User: The target is an antibiotic biosynthesis monooxygenase from Pseudomonadota. The site is a patch of helices and neighbouring loops, and the binder is a 66-residue minibinder.

Target sequence: MILRKWTASIRTLDVEAYTRYVETTGAGDYRTTAGYLGHQIVVRTIGDGTSEFSTLSWWSSMEDIKAFAGENPEIARYYPEDDKYLLTRPETVEHYHVVSGAHPPG

Starting binder: SRDERIFRSLSPYSQELALPAIDKILAADSDEEALAIAEKYSRYFPAKYQKFVLRVLREAAARRRQ

Predicted structure:
């Protein structure tokens, strides 16, 4: 099982609106991709008017992620309106092998 | 049709995203601009759909030429 983590900085004011946008766009497309197991959007308030905004998604394999992300799955994918919100725009995302933990109920 | 089935498998957002892309293609001043828009917008879709979307948007660009 693989965790795909994308993290960027946004204005704290935009957390609610950007959450809705990401749920509609990236997370909407996660749900239609084979091997998707779940996702969470998490936020950490930094305190200078910005927040660290992360999407966490779980997948059966790196191969399955390629249907969403392409042949180089470490490259970040973006949607047309992301740039209205983003203070940082990472070129890559991080992937982790899940070696221990409890999964969502089921 | 097969194209309809592929389109219906896209997320609701991805299905709606095609409209702004087609509008921009139809408003383009040249064939080169219309094809550039088709390329740009196709990359907003999940990787497994990008070839399909690019084909659809290139067909819109071709019809623009009348």
């Amino acid at each position: 099982m693989i965790l795909r983590k994308w993290t960027a900085s946004i204005r704290t004011l935009d957390v609610e609106a950007y959450t809705r946008y990401v749920e509609t766009t990236g997370a909407g497309d996660y749900r239609t991709t084979a091997g998707y197991l779940g996702h969470q959007i998490v936020v950490r308030t930094i305190g200078d008017g910005t927040s660290e905004f992360s999407t966490l998604s779980w997948w059966s394999s790196m191969e399955d992620i390629k249907a969403f992300a392409g042949e180089n799955p470490e490259i970040a994918r973006y949607y047309p309106e992301d740039d209205k919100y983003l203070l940082t725009r990472p070129e890559t995302v991080e992937h982790y092998h899940v070696v221990s933990g409890a999964h969502p109920p089921g | 049709s097969r194209d309809e089935r592929i389109f219906r498998s896209l997320s609701p957002y991805s299905q709606e995203l095609a409209l702004p892309a087609i509008d921009k293609i139809l408003a383009a001043d040249s064939d080169e601009e219309a094809l550039a828009i088709a390329e740009k917008y196709s990359r907003y879709f999940p990787a497994k759909y990008q070839k399909f979307v690019l084909r659809v948007l290139r067909e819109a660009a071709a019809r623009r030429r009348q």

How do the two meet?

Reply: The structures and binding effects here are all computed, so however believable they seem, none is a measurement. Binder S11 and S14 hydrogen-bond to target D29, while binder Y13, L17 and Y44 lie across target T24, T25, Y79 and P80. The binder's stretch from Y44 to K48 makes backbone hydrogen bonds with target R77, A67 and F68.

User: Binder P46 sits in the loop before helix 4, against target D29. Would you keep the P46L design or drop it?

Reply: Drop it; predicted binding suffers. The binder no longer has a reliable placement, so its new contacts are unknown. Leucine may be too bulky for this loop. The starting design remains the parent, meaning the best so far and the base for new mutations.

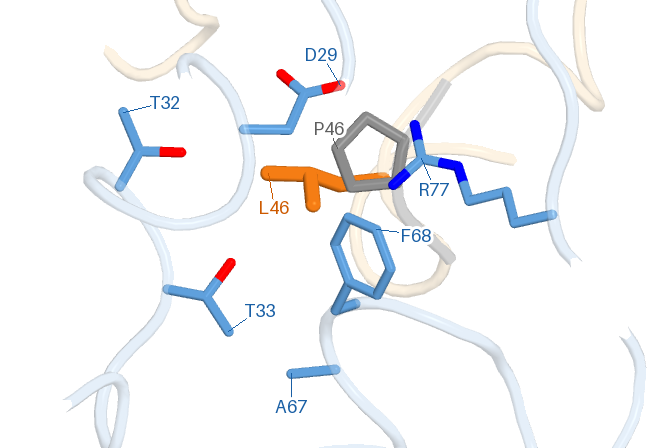
P46L near target D29, A67, F68 and R77, with the old side chain gray, the new one orange and target residues blue. Only one of the repeated predictions is pictured each time, with dashes for its possible hydrogen bonds; the description keeps to bonds found in a majority of the models.

User: In binder helix 2, Y13 touches target T24, T25 and Y79, and L17 touches target P80. What's the binding outcome of Y13R/L17F?

Reply: A predicted reduction, so the parent stays. How this design docks is uncertain. Arginine may replace the aromatic packing poorly, or phenylalanine may crowd target P80, but the two effects can't be separated.

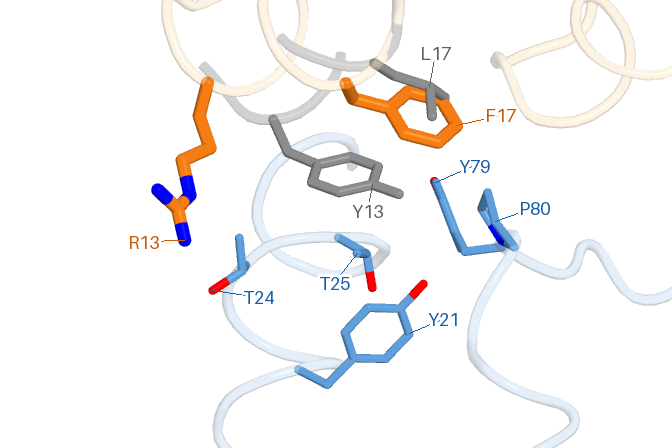
Y13R/L17F laid onto the parent's pose, beside target T24, T25, Y79 and P80.

User: Binder A18, in helix 2, has no lasting target contact. K48, in helix 4, hydrogen-bonds to the backbones of target T32 and A67 and rests against the latter. In your opinion, does A18L/K48Q push affinity up or down?

Reply: Up, by a large predicted margin, and this becomes the parent. L18 still makes no regular target contact, while Q48 keeps the A67 interactions and lacks the T32 bond. Those contacts don't explain the gain. Leucine might stabilise the binder's fold, or removing a charge might help.

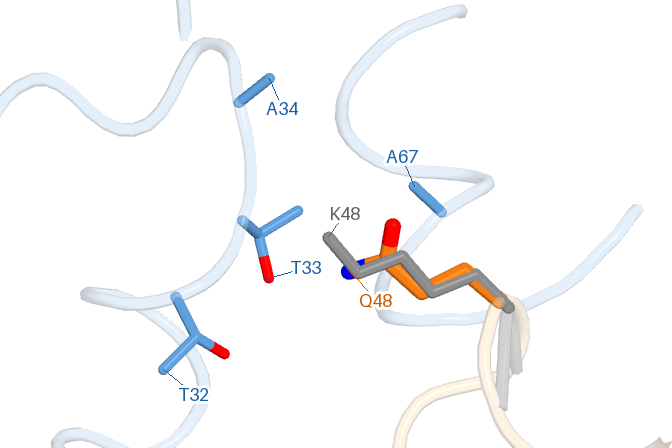
K48Q beside target T32, T33, A34 and A67.

User: Binder Y13 lies against target T24, T25 and Y79, and Q48 against target A67. Comment on whether Y13F/Q48N favours or disfavours binding.

Reply: It disfavours binding in the model, so neither mutation is kept. F13 retains its neighbours and adds target P80, and N48 preserves the A67 interactions. The missing hydroxyl or the shorter amide could matter, though the contacts show no clear cause.

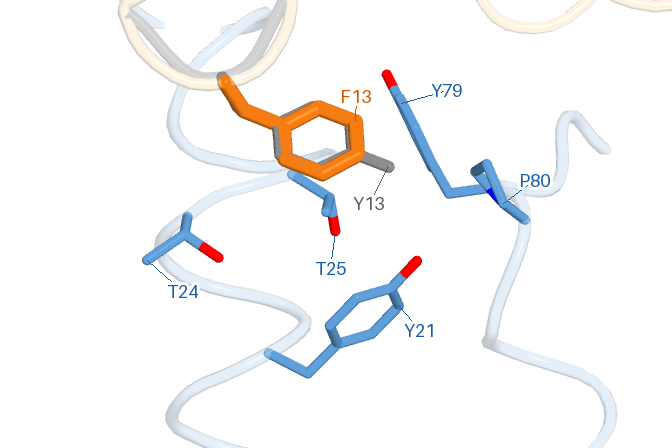
Y13F among target Y21, T24, T25, Y79 and P80.

User: P46S/Q48P changes the binder residues resting on target D29 and A67, respectively. Keep it or drop it?

Reply: Drop it; predicted binding suffers badly, and no dependable bound arrangement emerges. Proline has no backbone NH, so at position 48 it may break the backbone bond with target A67. Serine might also loosen the loop.

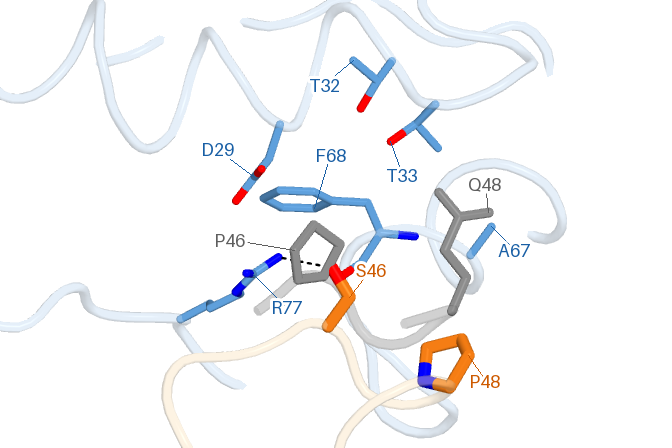
P46S/Q48P with target D29, T32, A67 and F68.

User: Binder P46 touches target D29, and A47, in helix 4, pairs its backbone with those of target A67 and F68. What does P46A/A47Y do to binding?

Reply: It brings a predicted improvement and becomes the parent. A46 touches target F68 as well as D29. Y47 keeps the backbone bonds and spreads onto target G70 and E71. Elsewhere, binder S11 gains contact with target G28 and Q48 bonds to the target T32 backbone, though Y13 leaves target Y79. The new ring probably covers extra surface, and alanine may let the loop settle, but neither can take sole credit.

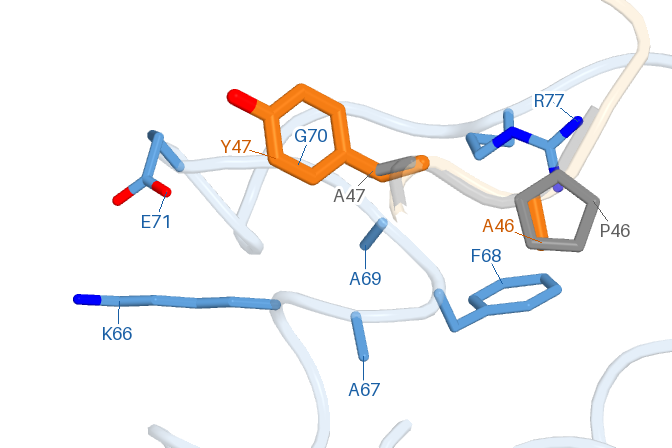
P46A/A47Y with target A67, F68, G70 and E71.

User: Binder Y13 now meets target T24 and T25, and A46 meets target D29 and F68. Would you keep Y13A/A46S?

Reply: No, drop it; modelled binding suffers. A13 reaches only T25. S46 stays on D29 but exchanges the F68 contact for a hydrogen bond to the target A67 backbone. The recently gained links to target G28 and T32 also go. The added bond seemingly can't repay these losses.

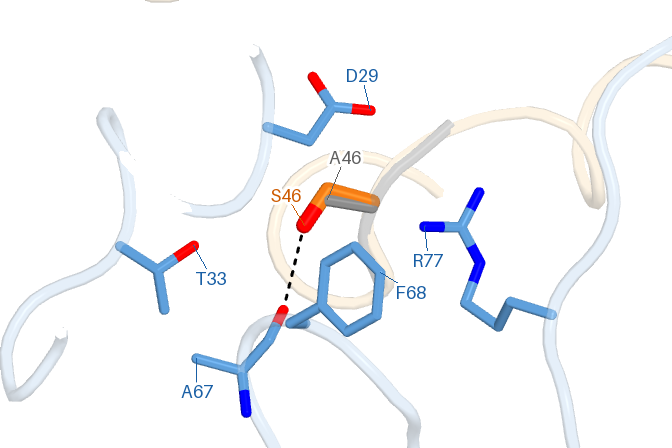
A46S near target D29, A67 and F68.

User: Binder Y44, in helix 3, makes a backbone hydrogen bond to target R77 and nestles against target Y79 and P80. What's the outcome of Y44R?

Reply: A large reduction in predicted binding, leaving the parent unchanged. The complex can't be modelled with confidence. Tyrosine and proline rings make good partners for an aromatic side chain, and a flexible, charged arginine probably can't reproduce that fit.

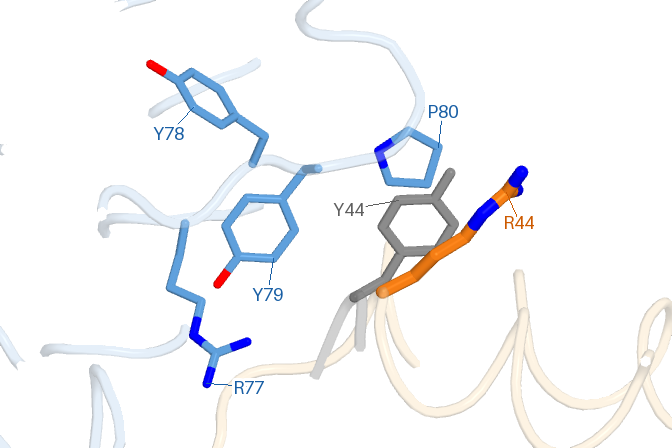
Y44R beside target R77, Y78, Y79 and P80.

User: Binder Q48 now bonds to the backbones of target T32 and A67, and leans on A67. Does Q48V send affinity up or down?

Reply: Sharply down, by prediction, so glutamine stays. V48 holds the A67 interactions but loses the T32 bond, and binder S11 slips off target G28. Valine's side chain can't hydrogen-bond, and its branching next to the backbone may suit the helix poorly.

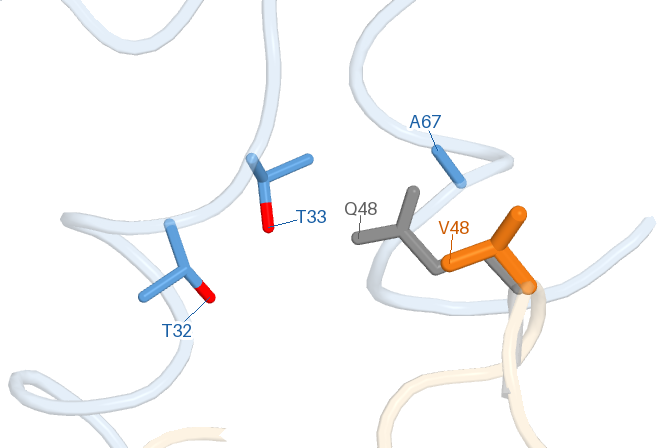
Q48V beside target T32, T33 and A67.

User: Starting from those same T32 and A67 contacts, comment on whether Q48K favours or disfavours binding.

Reply: It strongly disfavours predicted binding and is discarded. Lysine makes all of glutamine's contacts, and only binder S11's contact with target G28 disappears, which hardly explains the drop. A neutral amide may suit this spot better than a positive charge. This also suggests that K48Q contributes to the gain from A18L/K48Q.

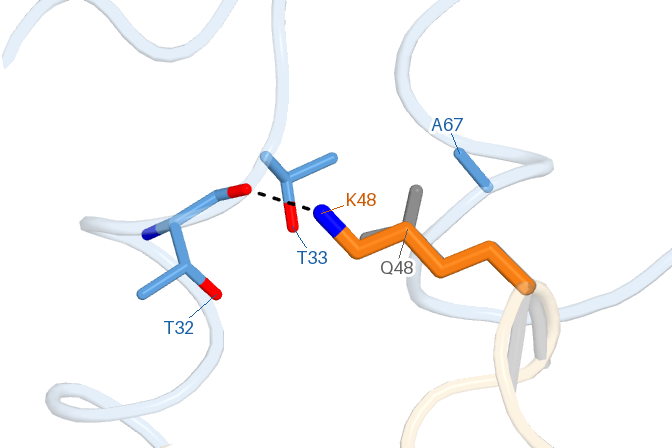
Q48K beside target T32, T33 and A67.

User: Binder S11, in a loop, and S14, in helix 2, both hydrogen-bond to target D29, and S11 also touches target G28. Any binding benefit from S11I/S14N?

Reply: None. It's a severe predicted liability with no trustworthy docking position, so the parent stands. Isoleucine offers the D29 carboxylate no side-chain donor, and asparagine presents one with different geometry. Either could upset the bonding there.

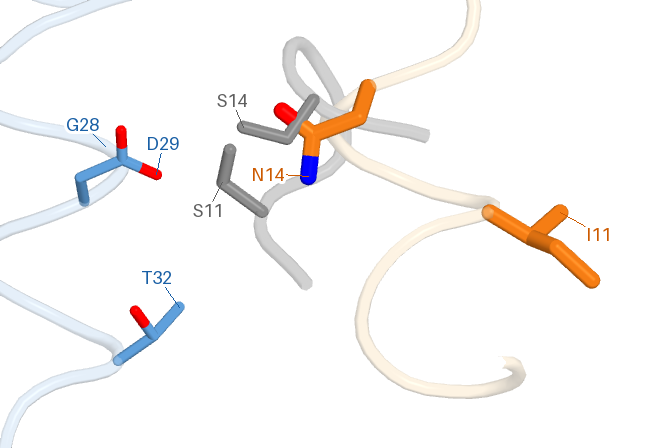
S11I/S14N laid onto the parent's pose, near target G28, D29 and T32.

User: Binder P20 lies in helix 2 with no persistent target contact. With P20L, would the binder hold on more firmly?

Reply: Yes, more firmly in the prediction, making this the parent. L20 has no persistent target contact either, so the effect is presumably indirect. Proline interrupts a helix's hydrogen bonding, and leucine may steady the helix carrying binder Y13, S14 and L17.

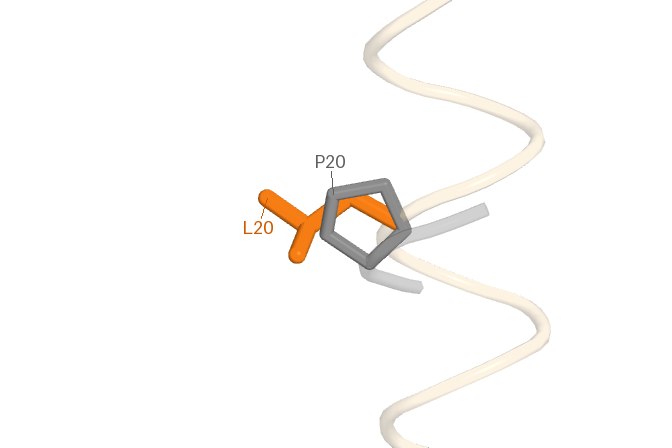
P20L, with no target residue close enough to be drawn.

User: Binder L10, in a loop, only grazes target T32. Would you keep L10K or drop it?

Reply: Drop it; computed binding suffers greatly. K10 does settle against T32, but binder S11 loses its links to target G28 and D29, and binder Q48 loses its T32 bond. Lysine may displace its neighbours, or leucine may be needed to brace the loop.

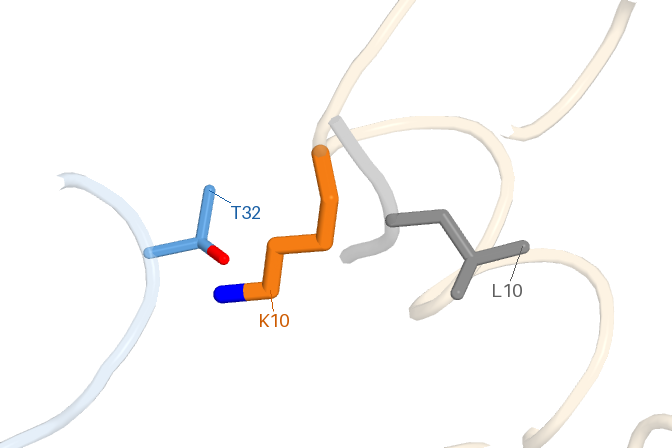
L10K next to target T32.

User: Binder A46 contacts target D29 and F68, while Q48 engages target T32 and A67. What's the outcome of A46P/Q48K, which restores both starting residues?

Reply: A predicted reduction, so the parent is retained. Both positions keep their contacts, although binder S11 parts from target G28. Lysine is the likelier culprit, since Q48K alone carries a large penalty. This design gives no clear evidence against proline.

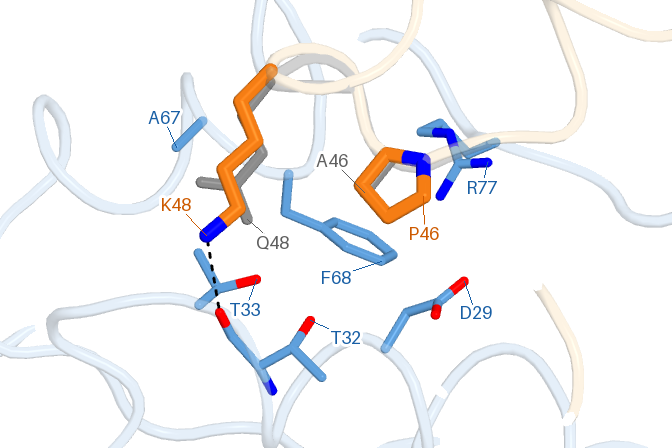
A46P/Q48K with target D29, T32, A67 and F68.

User: Binder S11 touches target G28 and bonds to target D29. Do you expect S11Q to move affinity up or down?

Reply: Up, according to the model, and it becomes the parent. Q11 keeps both interactions and adds hydrogen bonds to the backbones of target T24 and T25. Binder R43 also gains a backbone bond to target R77. Glutamine's longer reach appears to let it bridge polar groups that serine can't span.

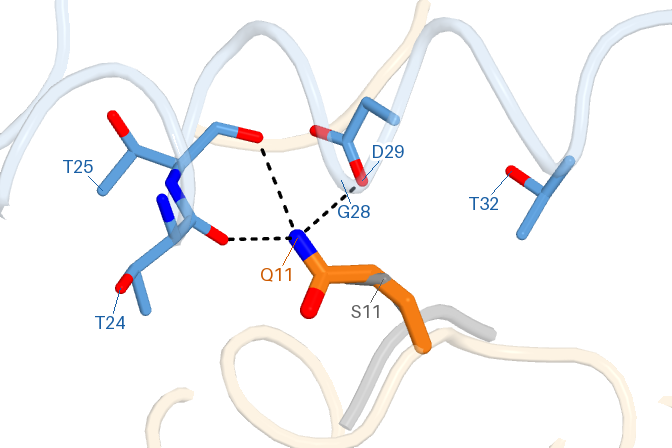
S11Q among target T24, T25, G28 and D29.

User: Back at binder Q48, with its bonds to target T32 and A67, does Q48I favour or disfavour binding?

Reply: It disfavours predicted binding and isn't carried forward. Like valine, isoleucine preserves the A67 interactions and forfeits the T32 bond. A branched, nonpolar side chain again seems a poor substitute for the amide.

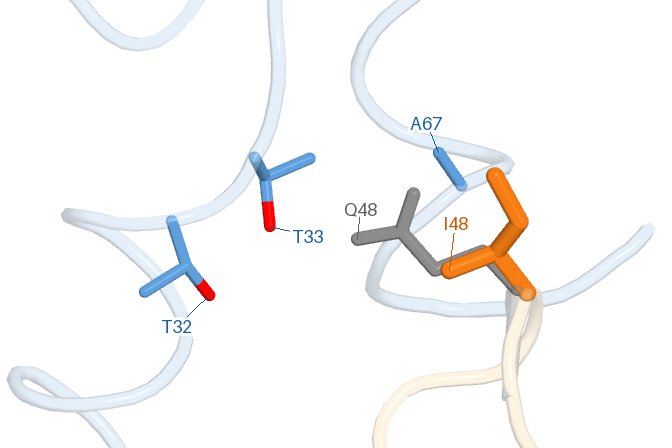
Q48I beside target T32, T33 and A67.

User: Which design comes out best overall?

Reply: The one carrying S11Q/A18L/P20L/P46A/A47Y/K48Q. It is predicted to bind far better than the start, and its interface is modelled with confidence.

Final binder: SRDERIFRSLQPYSQELLLLAIDKILAADSDEEALAIAEKYSRYFAYQYQKFVLRVLREAAARRRQ

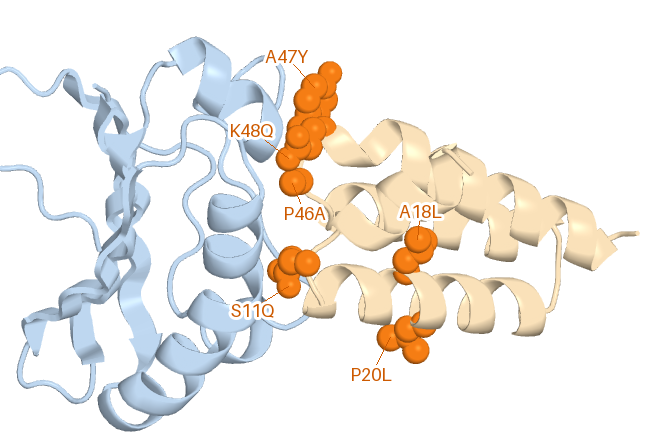
The whole final complex, with the target pale blue, the binder pale orange and side chains that differ from the start as orange spheres.

User: What does this target want from a binder?

Reply: The predictions favour hydrogen-bond donors facing target D29: serine at binder position 14 and glutamine at 11, which also reaches the target backbone. They favour tyrosine at binder 44, against target Y78, Y79 and P80, and apparently at 13 and 47, though those two change only alongside other mutations.

Binder residues 43 to 48 supply backbone bonds to target R77, A67 and F68. Within that stretch, the predictions favour a compact alanine or proline at 46 and glutamine at 48, whose length, polarity and neutrality all seem to matter. Away from the interface, they favour leucine at binder 20 and possibly 18.

On the binder, they argue against leucine at 46, valine or isoleucine at 48, and positive charge at 10, 44 or 48. They also warn against adding a contact at the expense of the surrounding hydrogen bonds.